The target was the C-terminal domain-containing protein of the ZapC cell-division family from Pasteurellaceae, and the sequence used may represent a single domain of it. The binding site spanned a helical surface, neighbouring strands and several loops. The binder was a helical miniprotein of 94 residues.

Target sequence: MNGFFYWTYDNTADCLMLCSETTNRKIRTALQGSMLNPSAYAATECEADEFIFYTQIEELIEHCDLIMPQQRELLAYTAVAARTFLLPTQPKSWFFETTESDGPHAAQPYPYLVQTRLKQTQQVISLLSFAGDDTVADCLLLEEELNLPGLQLKFGQPLRIFVNRLQYLAAADYASEPYWQQQSA

Starting binder sequence: DDDEERAEAIFALVVFALRAMRAFGGISDEEVLEMIEHYARKAFDDDDDDDDDDDDDEALDEFVDRSYDFMLRERGHAGSLRELRRDFMRFVRR

Modelled complex:
Amino acid sequence: MNGFFYWTYDNTADCLMLCSETTNRKIRTALQGSMLNPSAYAATECEADEFIFYTQIEELIEHCDLIMPQQRELLAYTAVAARTFLLPTQPKSWFFETTESDGPHAAQPYPYLVQTRLKQTQQVISLLSFAGDDTVADCLLLEEELNLPGLQLKFGQPLRIFVNRLQYLAAADYASEPYWQQQSA
Amino acid sequence: DDDEERAEAIFALVVFALRAMRAFGGISDEEVLEMIEHYARKAFDDDDDDDDDDDDDEALDEFVDRSYDFMLRERGHAGSLRELRRDFMRFVRR
């Protein structure tokens, strides 16, 4: 074996895990079997661009008030795994308000933070966008849970949604005040 | 600039290694060096002549050693990732 870290699906836990070959220990992601494409069921060595994306996720969220410190690791590993292993599904967008803005576009560099609003309750739902195109974004839930008819999600679980339901969040909207006040551009 | 992109890739590897040591536990310093060398060679692509003393191999080995030394210095209490990146780039460049 020429690798140190592998993605593997664990049947007992029903989740995709990051595994260390040298320690045989596993770290859970939030991705359950029903969320995974077929390639997730074979052990797959981690790749260098996954380390790069992990670092981008961590930089985005390390000062983020929307995410508790103990949740950051789960979120980061889940976002990295989801870029490769998420099963593409139909967007679940009818629950959410359309925005008057254009929302984020594919030209925005991933990852970034967004919000949407439930039509029925007007509750604001925060999300991390990790992939997508001009029309559809792949996101992870930043709320503790989301319970809608036919859609039950916990923190870190994926939601595919039309971009026209999303509003981009700038650092001033989510970062600790001393941190974002110190940013230069 | 190929050197900048390589340095960014190795920085990401160092960050990932530091987080993996925290999360998994039981990974020794020697295993971390092997891990950094393994992924650095994969990231720099077409040099797999392990038994040659090619100039490219010497440069990669030196870069890996510097990156490992940086990781050892920053064990435990690092500042923000942005500050860590800045310090890493200074450390490996000169």

All structures and effects on binding described here were computed, and none was measured in an experiment. In the starting model, the binder's first helix lay against target Phe51, Tyr54 and Thr55 and reached the strands around Phe5 and Arg25. Its second helix met target Phe4 and Glu45, and its fourth faced Glu58, Glu59 and Glu62. Every mutation was made in the binder, on the best design so far.

The first mutant combined Phe11 to Tyr, Ala23 to Ser and His38 to Glu. Phe11 had rested on target Thr55, Ala23 had grazed Ile27, Glu73 and Tyr77, and His38 had contacted Asn2, Gly3, Phe4 and Glu45. Placed in the starting design, these mutations left predicted binding about where it was, and they were not kept. Tyr11 formed a hydrogen bond to target Glu59, as did Ser23 to Glu73 and Tyr77, but Glu38 retained only the packing on Phe4. Gains and losses may have cancelled.

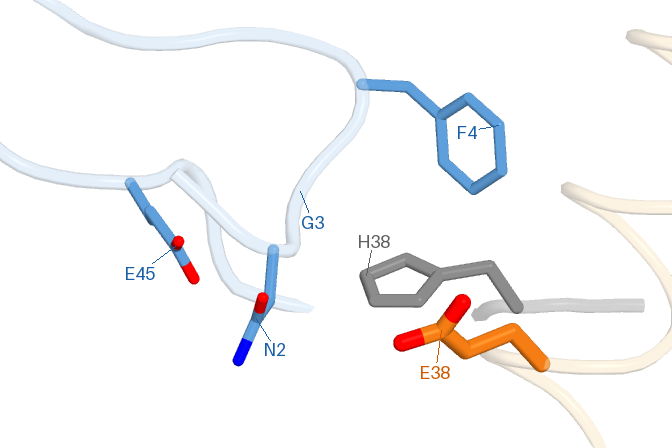
His38 to Glu, with the old side chain in gray, the new one in orange and target Asn2, Gly3, Phe4 and Glu45 in blue. Each close-up shows one of several predicted models, with close polar atoms joined by dashes; the description keeps to bonds found in a majority of the models.

Glu8 to Asn altered a first-helix residue that had no steady contact with the target. Given this mutation, the binder was expected to surpass the starting design, and it became the best design so far. Asn8 made no steady contact either, although binder Val15 now packed on target Thr55 and binder Lys42 paired with Glu47, while a few other contacts lapsed. Removing a negative charge may have eased repulsion from an acidic site, but no direct contact explained the gain.

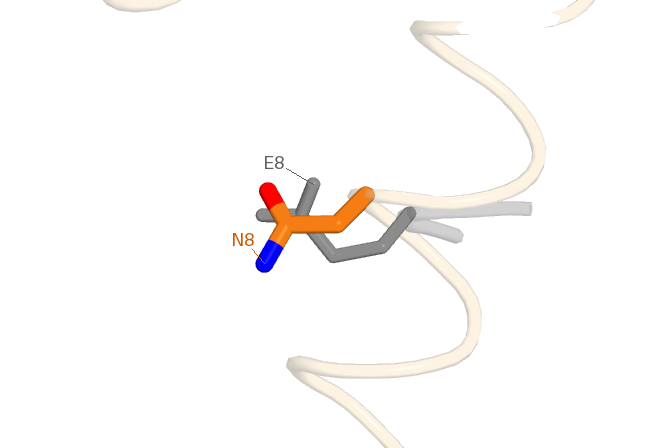
Glu8 to Asn, with no target residue near enough to be drawn.

Tyr39 to Gln replaced a second-helix ring that packed on target Phe4 and Phe51 and hydrogen-bonded to the backbone of Phe5. In the modelled complex, this mutant bound far less favorably than the best design so far and was discarded. Gln39 touched only Phe51. Glutamine can form hydrogen bonds, but it probably lacked the reach and flat surface needed to join both phenylalanines.

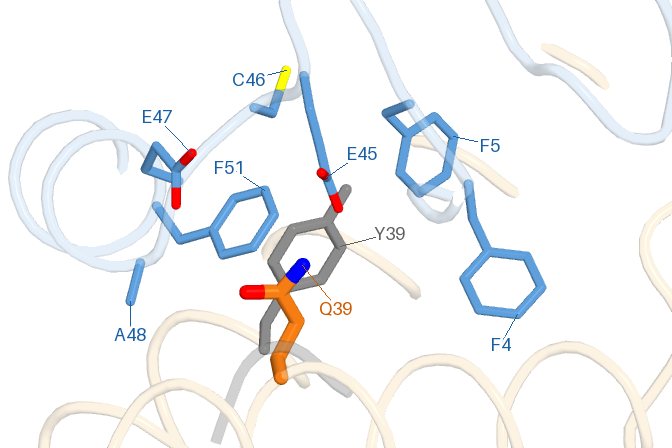
Tyr39 to Gln, shown with target Phe4, Phe5, Glu45 and Phe51.

Ala12 to Gly, Ala23 to Ser and Glu37 to Leu were introduced together. Ala12 had packed on target Ile52 and made a backbone hydrogen bond to Thr55, Ala23 lay at the fringe of Ile27, Glu73 and Tyr77, and Glu37 had no steady partner. The predicted grip on the target tightened greatly, and all three mutations were carried forward. Gly12 kept the backbone bond, Ser23 hydrogen-bonded to target Glu73, and Leu37 remained out of contact. Elsewhere, binder Leu13 gained packing on target Ala48, and binder Tyr39 bonded to the Phe4 backbone. A closer helix approach, the new hydrogen bond and the removal of another negative charge were all plausible causes, but none was isolated.

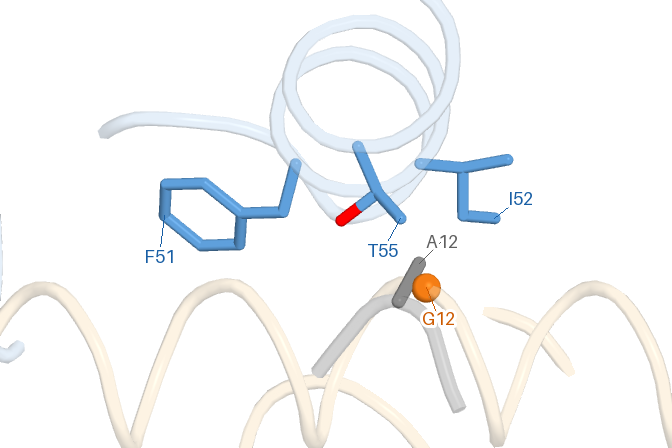
Ala12 to Gly, shown with target Phe51, Ile52 and Thr55.

Glu34 to Gly removed a second-helix side chain that only brushed target Phe4. The mutation was predicted to be roughly neutral for binding and was not retained. Gly34 was equally marginal, suggesting that the position contributed little and that removing an acid did not always help.

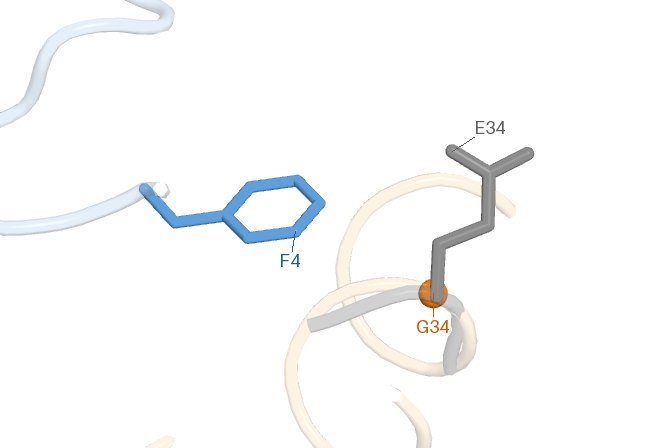
Glu34 to Gly, shown with target Phe4.

Phe16 to Tyr added a hydroxyl to a first-helix ring that sat against target Phe5, Phe51 and Tyr54. This change left computed binding essentially unaltered, so Phe16 stayed. Tyr16 preserved the aromatic packing and added a hydrogen bond to target Tyr77, while binder Arg19 lost its contact with Tyr54. The ring appeared to do most of the work, with the hydroxyl bringing no net benefit.

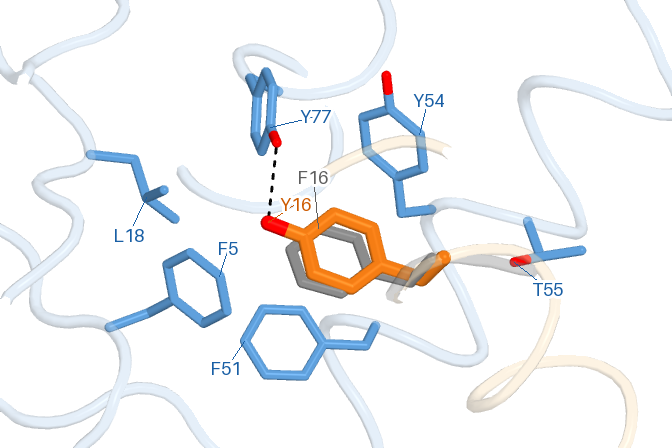
Phe16 to Tyr, shown with target Phe5, Phe51, Tyr54 and Tyr77.

Tyr39 to Gln was then tested in the newer background, where the tyrosine packed on target Phe4, Ala48 and Phe51 and hydrogen-bonded to Glu45 and the backbones of Phe4 and Phe5. The mutant was expected to fall far short of the best design so far and was set aside. Gln39 again reached only Phe51, and binder Gly12 and Leu13 also lost contacts. The tyrosine therefore seemed to help seat the neighbouring helix as well.

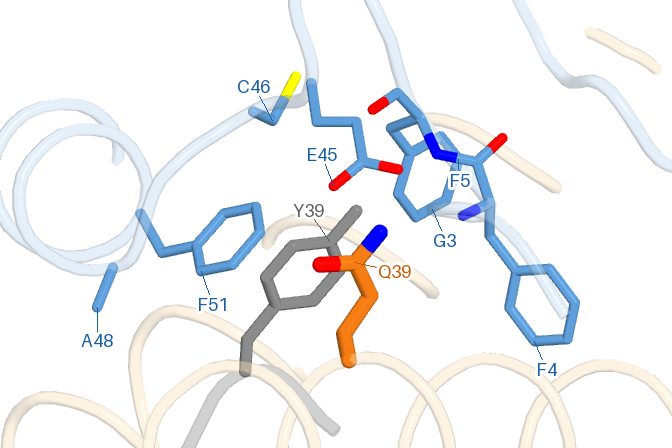
Tyr39 to Gln, shown with target Phe4, Phe5, Glu45, Ala48 and Phe51.

Another mutant carried Phe24 to Leu, Leu81 to Tyr and Arg85 to Lys. Phe24 had nestled among target Phe5, Leu18, Cys19, Ser20, Arg25, Lys26 and Ile27. In the fourth helix, Leu81 had lain on target Glu58, Glu59 and Glu62, and Arg85 had formed a salt bridge with Glu59. In the model, the mutant bound much less favorably and was dropped. Leu24 no longer reached target Leu18, Cys19 or Ser20, Tyr81 shifted toward Thr55, and Lys85 kept the salt bridge. An underfilled pocket at the strands was a likely cause, although the other mutations could have contributed.

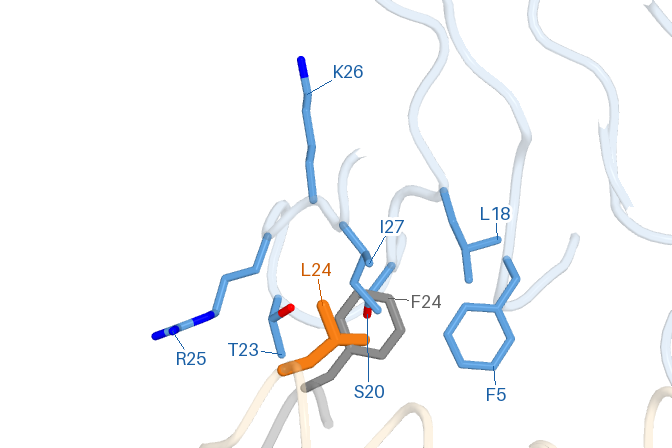
Phe24 to Leu, shown with target Phe5, Leu18, Ser20, Arg25 and Ile27.

Arg82 to Leu changed a fourth-helix residue that packed on target Glu59 and hydrogen-bonded to Tyr179. The modelled grip neither tightened nor loosened appreciably, and the arginine was retained. Leu82 made only glancing contact with either partner, which suggested that these interactions were dispensable.

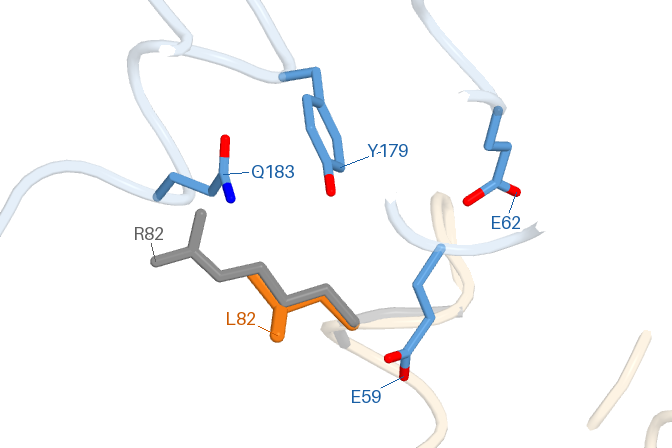
Arg82 to Leu, shown with target Glu59, Glu62, Tyr179 and Gln183.

Phe16 to Met, Tyr39 to Leu and Leu81 to Tyr together altered the residues that met the target's aromatic cluster around Phe51 and its acidic patch around Glu59. The combination was predicted to be highly unfavorable for binding and was not adopted. No reliable bound arrangement emerged, so new contacts could not be assigned. Losing both rings may have unseated the binder, but the effects of the three mutations could not be separated.

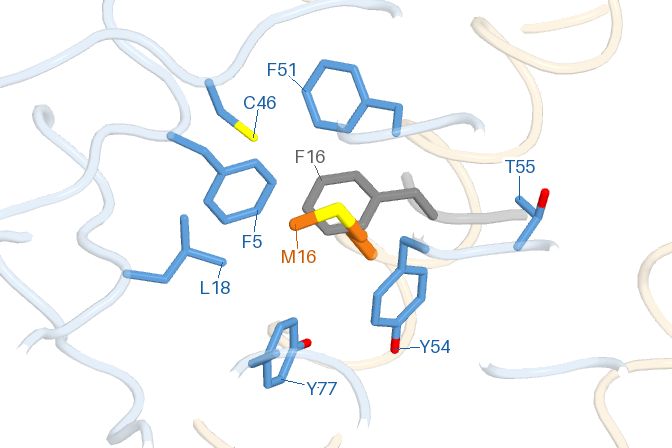
Phe16 to Met, shown with target Phe5, Phe51, Tyr54 and Tyr77.

Phe16 to Asp put a short, charged side chain where the ring had met target Phe5, Phe51 and Tyr54. It shifted predicted binding sharply for the worse and was discarded. The binder's placement was again too uncertain for contacts to be read. A carboxylate would presumably have paid heavily for shedding water among aromatic residues, while filling little of the space.

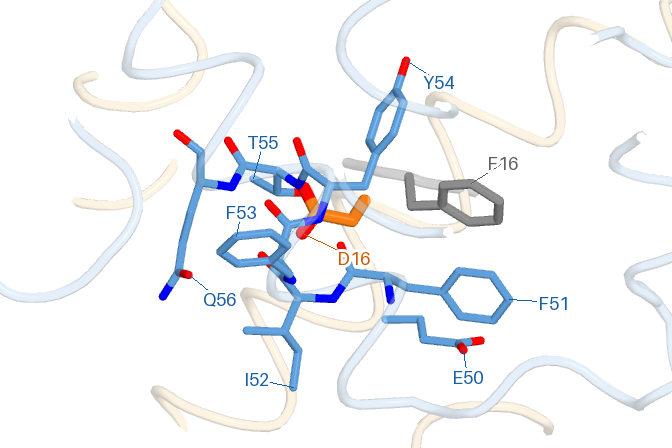
Phe16 to Asp, with the mutant laid onto the earlier design's pose, shown with target Phe51, Ile52, Tyr54 and Thr55.

Phe16 to Asn placed a neutral amide against the same target rings. This mutant was expected to fall short of the best design so far, though by less than the aspartate had, and it was not kept. Asn16 touched target Phe51 and Tyr54 and hydrogen-bonded to Tyr77, but lost Phe5. Taken with the tyrosine and aspartate, this suggested that the position needed aromatic bulk and tolerated a small polar group better than a negative charge.

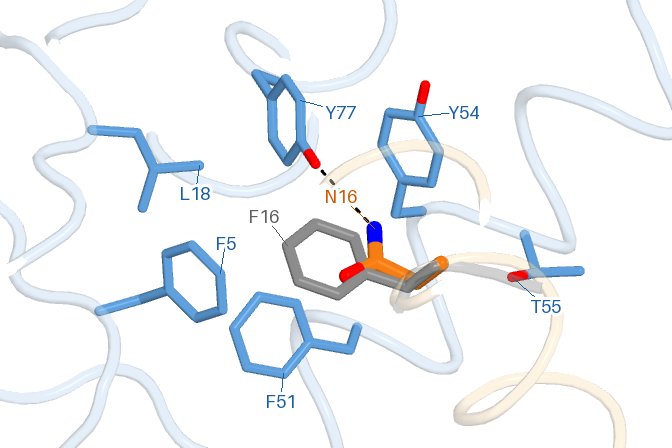
Phe16 to Asn, shown with target Phe5, Phe51, Tyr54 and Tyr77.

Ile27 to Thr, Leu81 to Tyr and Arg82 to Phe were combined next. Binder Ile27, in a loop, had packed on target Thr23, while Leu81 and Arg82 had covered the acidic patch, with Arg82 also reaching Tyr179. The computed complex was far less favorable, and the mutations were abandoned. Thr27 scarcely met the target, whereas Tyr81 added contact with Thr55 and Phe82 spread onto Glu62 and His63. These extra contacts evidently did not compensate, perhaps because the loop lost its packing or because bulky rings suited the glutamates poorly.

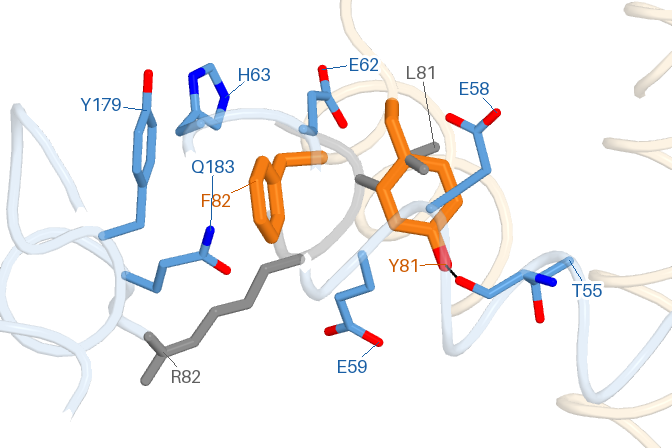
Leu81 to Tyr and Arg82 to Phe, shown with target Thr55, Glu58, Glu59, Glu62, His63 and Tyr179.

Phe24 to Tyr, His38 to Lys and Arg85 to Lys formed a further mutant. Phe24 had filled the pocket at the strands, His38 had contacted target Phe4 and Glu45, and Arg85 had paired with Glu59. The predicted grip loosened greatly, leaving the best design so far unchanged. Tyr24 held only target Arg25 and Ile27, Lys38 formed a salt bridge with Glu45, and Lys85 all but lost Glu59. The pocket may have had no room for a hydroxyl, although that mutation was not tested alone.

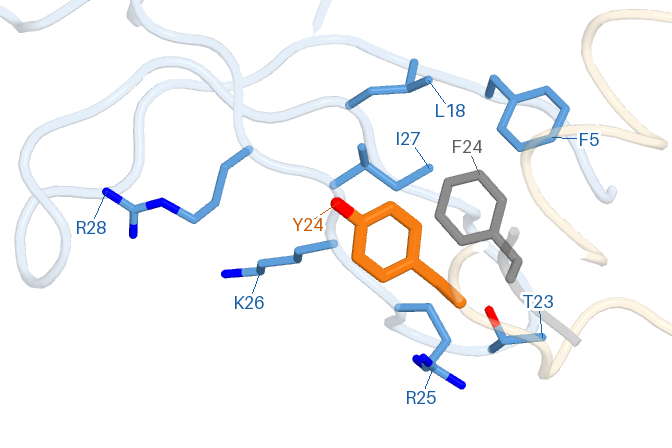
Phe24 to Tyr, shown with target Phe5, Leu18, Arg25, Lys26 and Ile27.

Phe24 to Met was accompanied by Lys42 to Val and Ala43 to Ser. Besides the pocket contacts of Phe24, these affected the salt bridges from Lys42 to target Glu45 and Glu47 and the slight contact of Ala43 with Ala48. The set was computed to be strongly unfavorable for binding and was not kept. Met24 preserved most of the pocket contacts, Val42 had no steady partner, and Ser43 stayed peripheral. The lost salt bridges, a flexible chain in place of a rigid ring, or both could have been responsible.

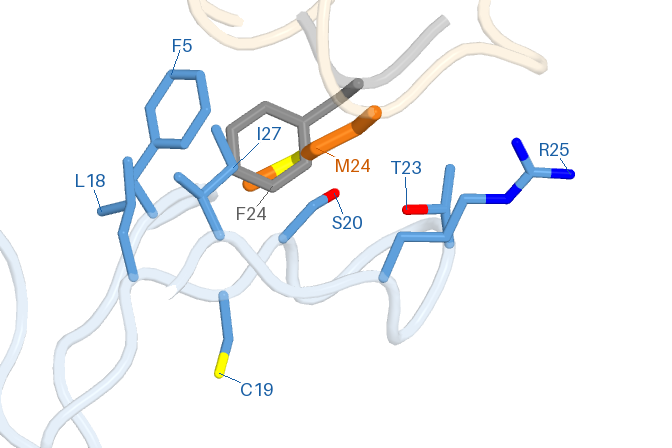
Phe24 to Met, shown with target Phe5, Leu18, Cys19, Ser20, Arg25 and Ile27.

The best design overall thus carried Glu8 to Asn, Ala12 to Gly, Ala23 to Ser and Glu37 to Leu. It was predicted to bind far better than the starting design, with a confidently modelled interface.

Final binder sequence: DDDEERANAIFGLVVFALRAMRSFGGISDEEVLEMILHYARKAFDDDDDDDDDDDDDEALDEFVDRSYDFMLRERGHAGSLRELRRDFMRFVRR

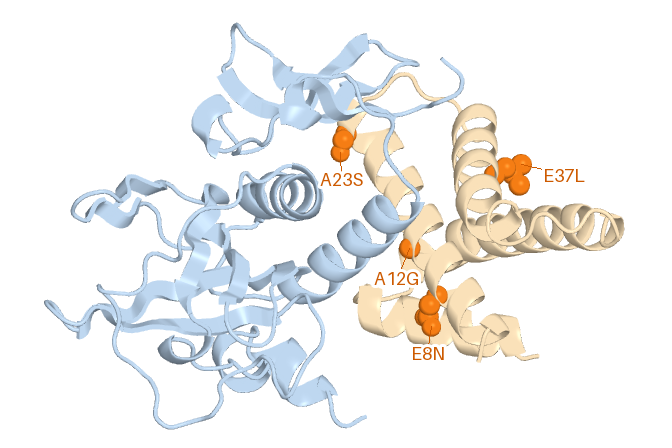
The final complex, with the target in pale blue, the binder in pale orange and the side chains that differ from the start as orange spheres.

Overall, the predictions favored a binder that met the target's aromatic residues with rings of its own. The clearest preferences were for Phe or Tyr at binder position 16, against target Phe5, Phe51 and Tyr54, and for Tyr at position 39, which combined packing with hydrogen bonds to the target backbone. Phe at position 24 in the strand pocket, Leu81 on the acidic patch, and Lys42 and Arg85 opposite target glutamates also appeared worth keeping, although they were only ever changed alongside other residues. Around this core, the models favored Asn over Glu at position 8 and, as a group, Gly12, Ser23 and Leu37, while positions 34 and 82 tolerated the changes tried. They disfavored small polar or acidic residues at position 16, glutamine at 39, and every combination that replaced Phe24 or placed tyrosine at 81.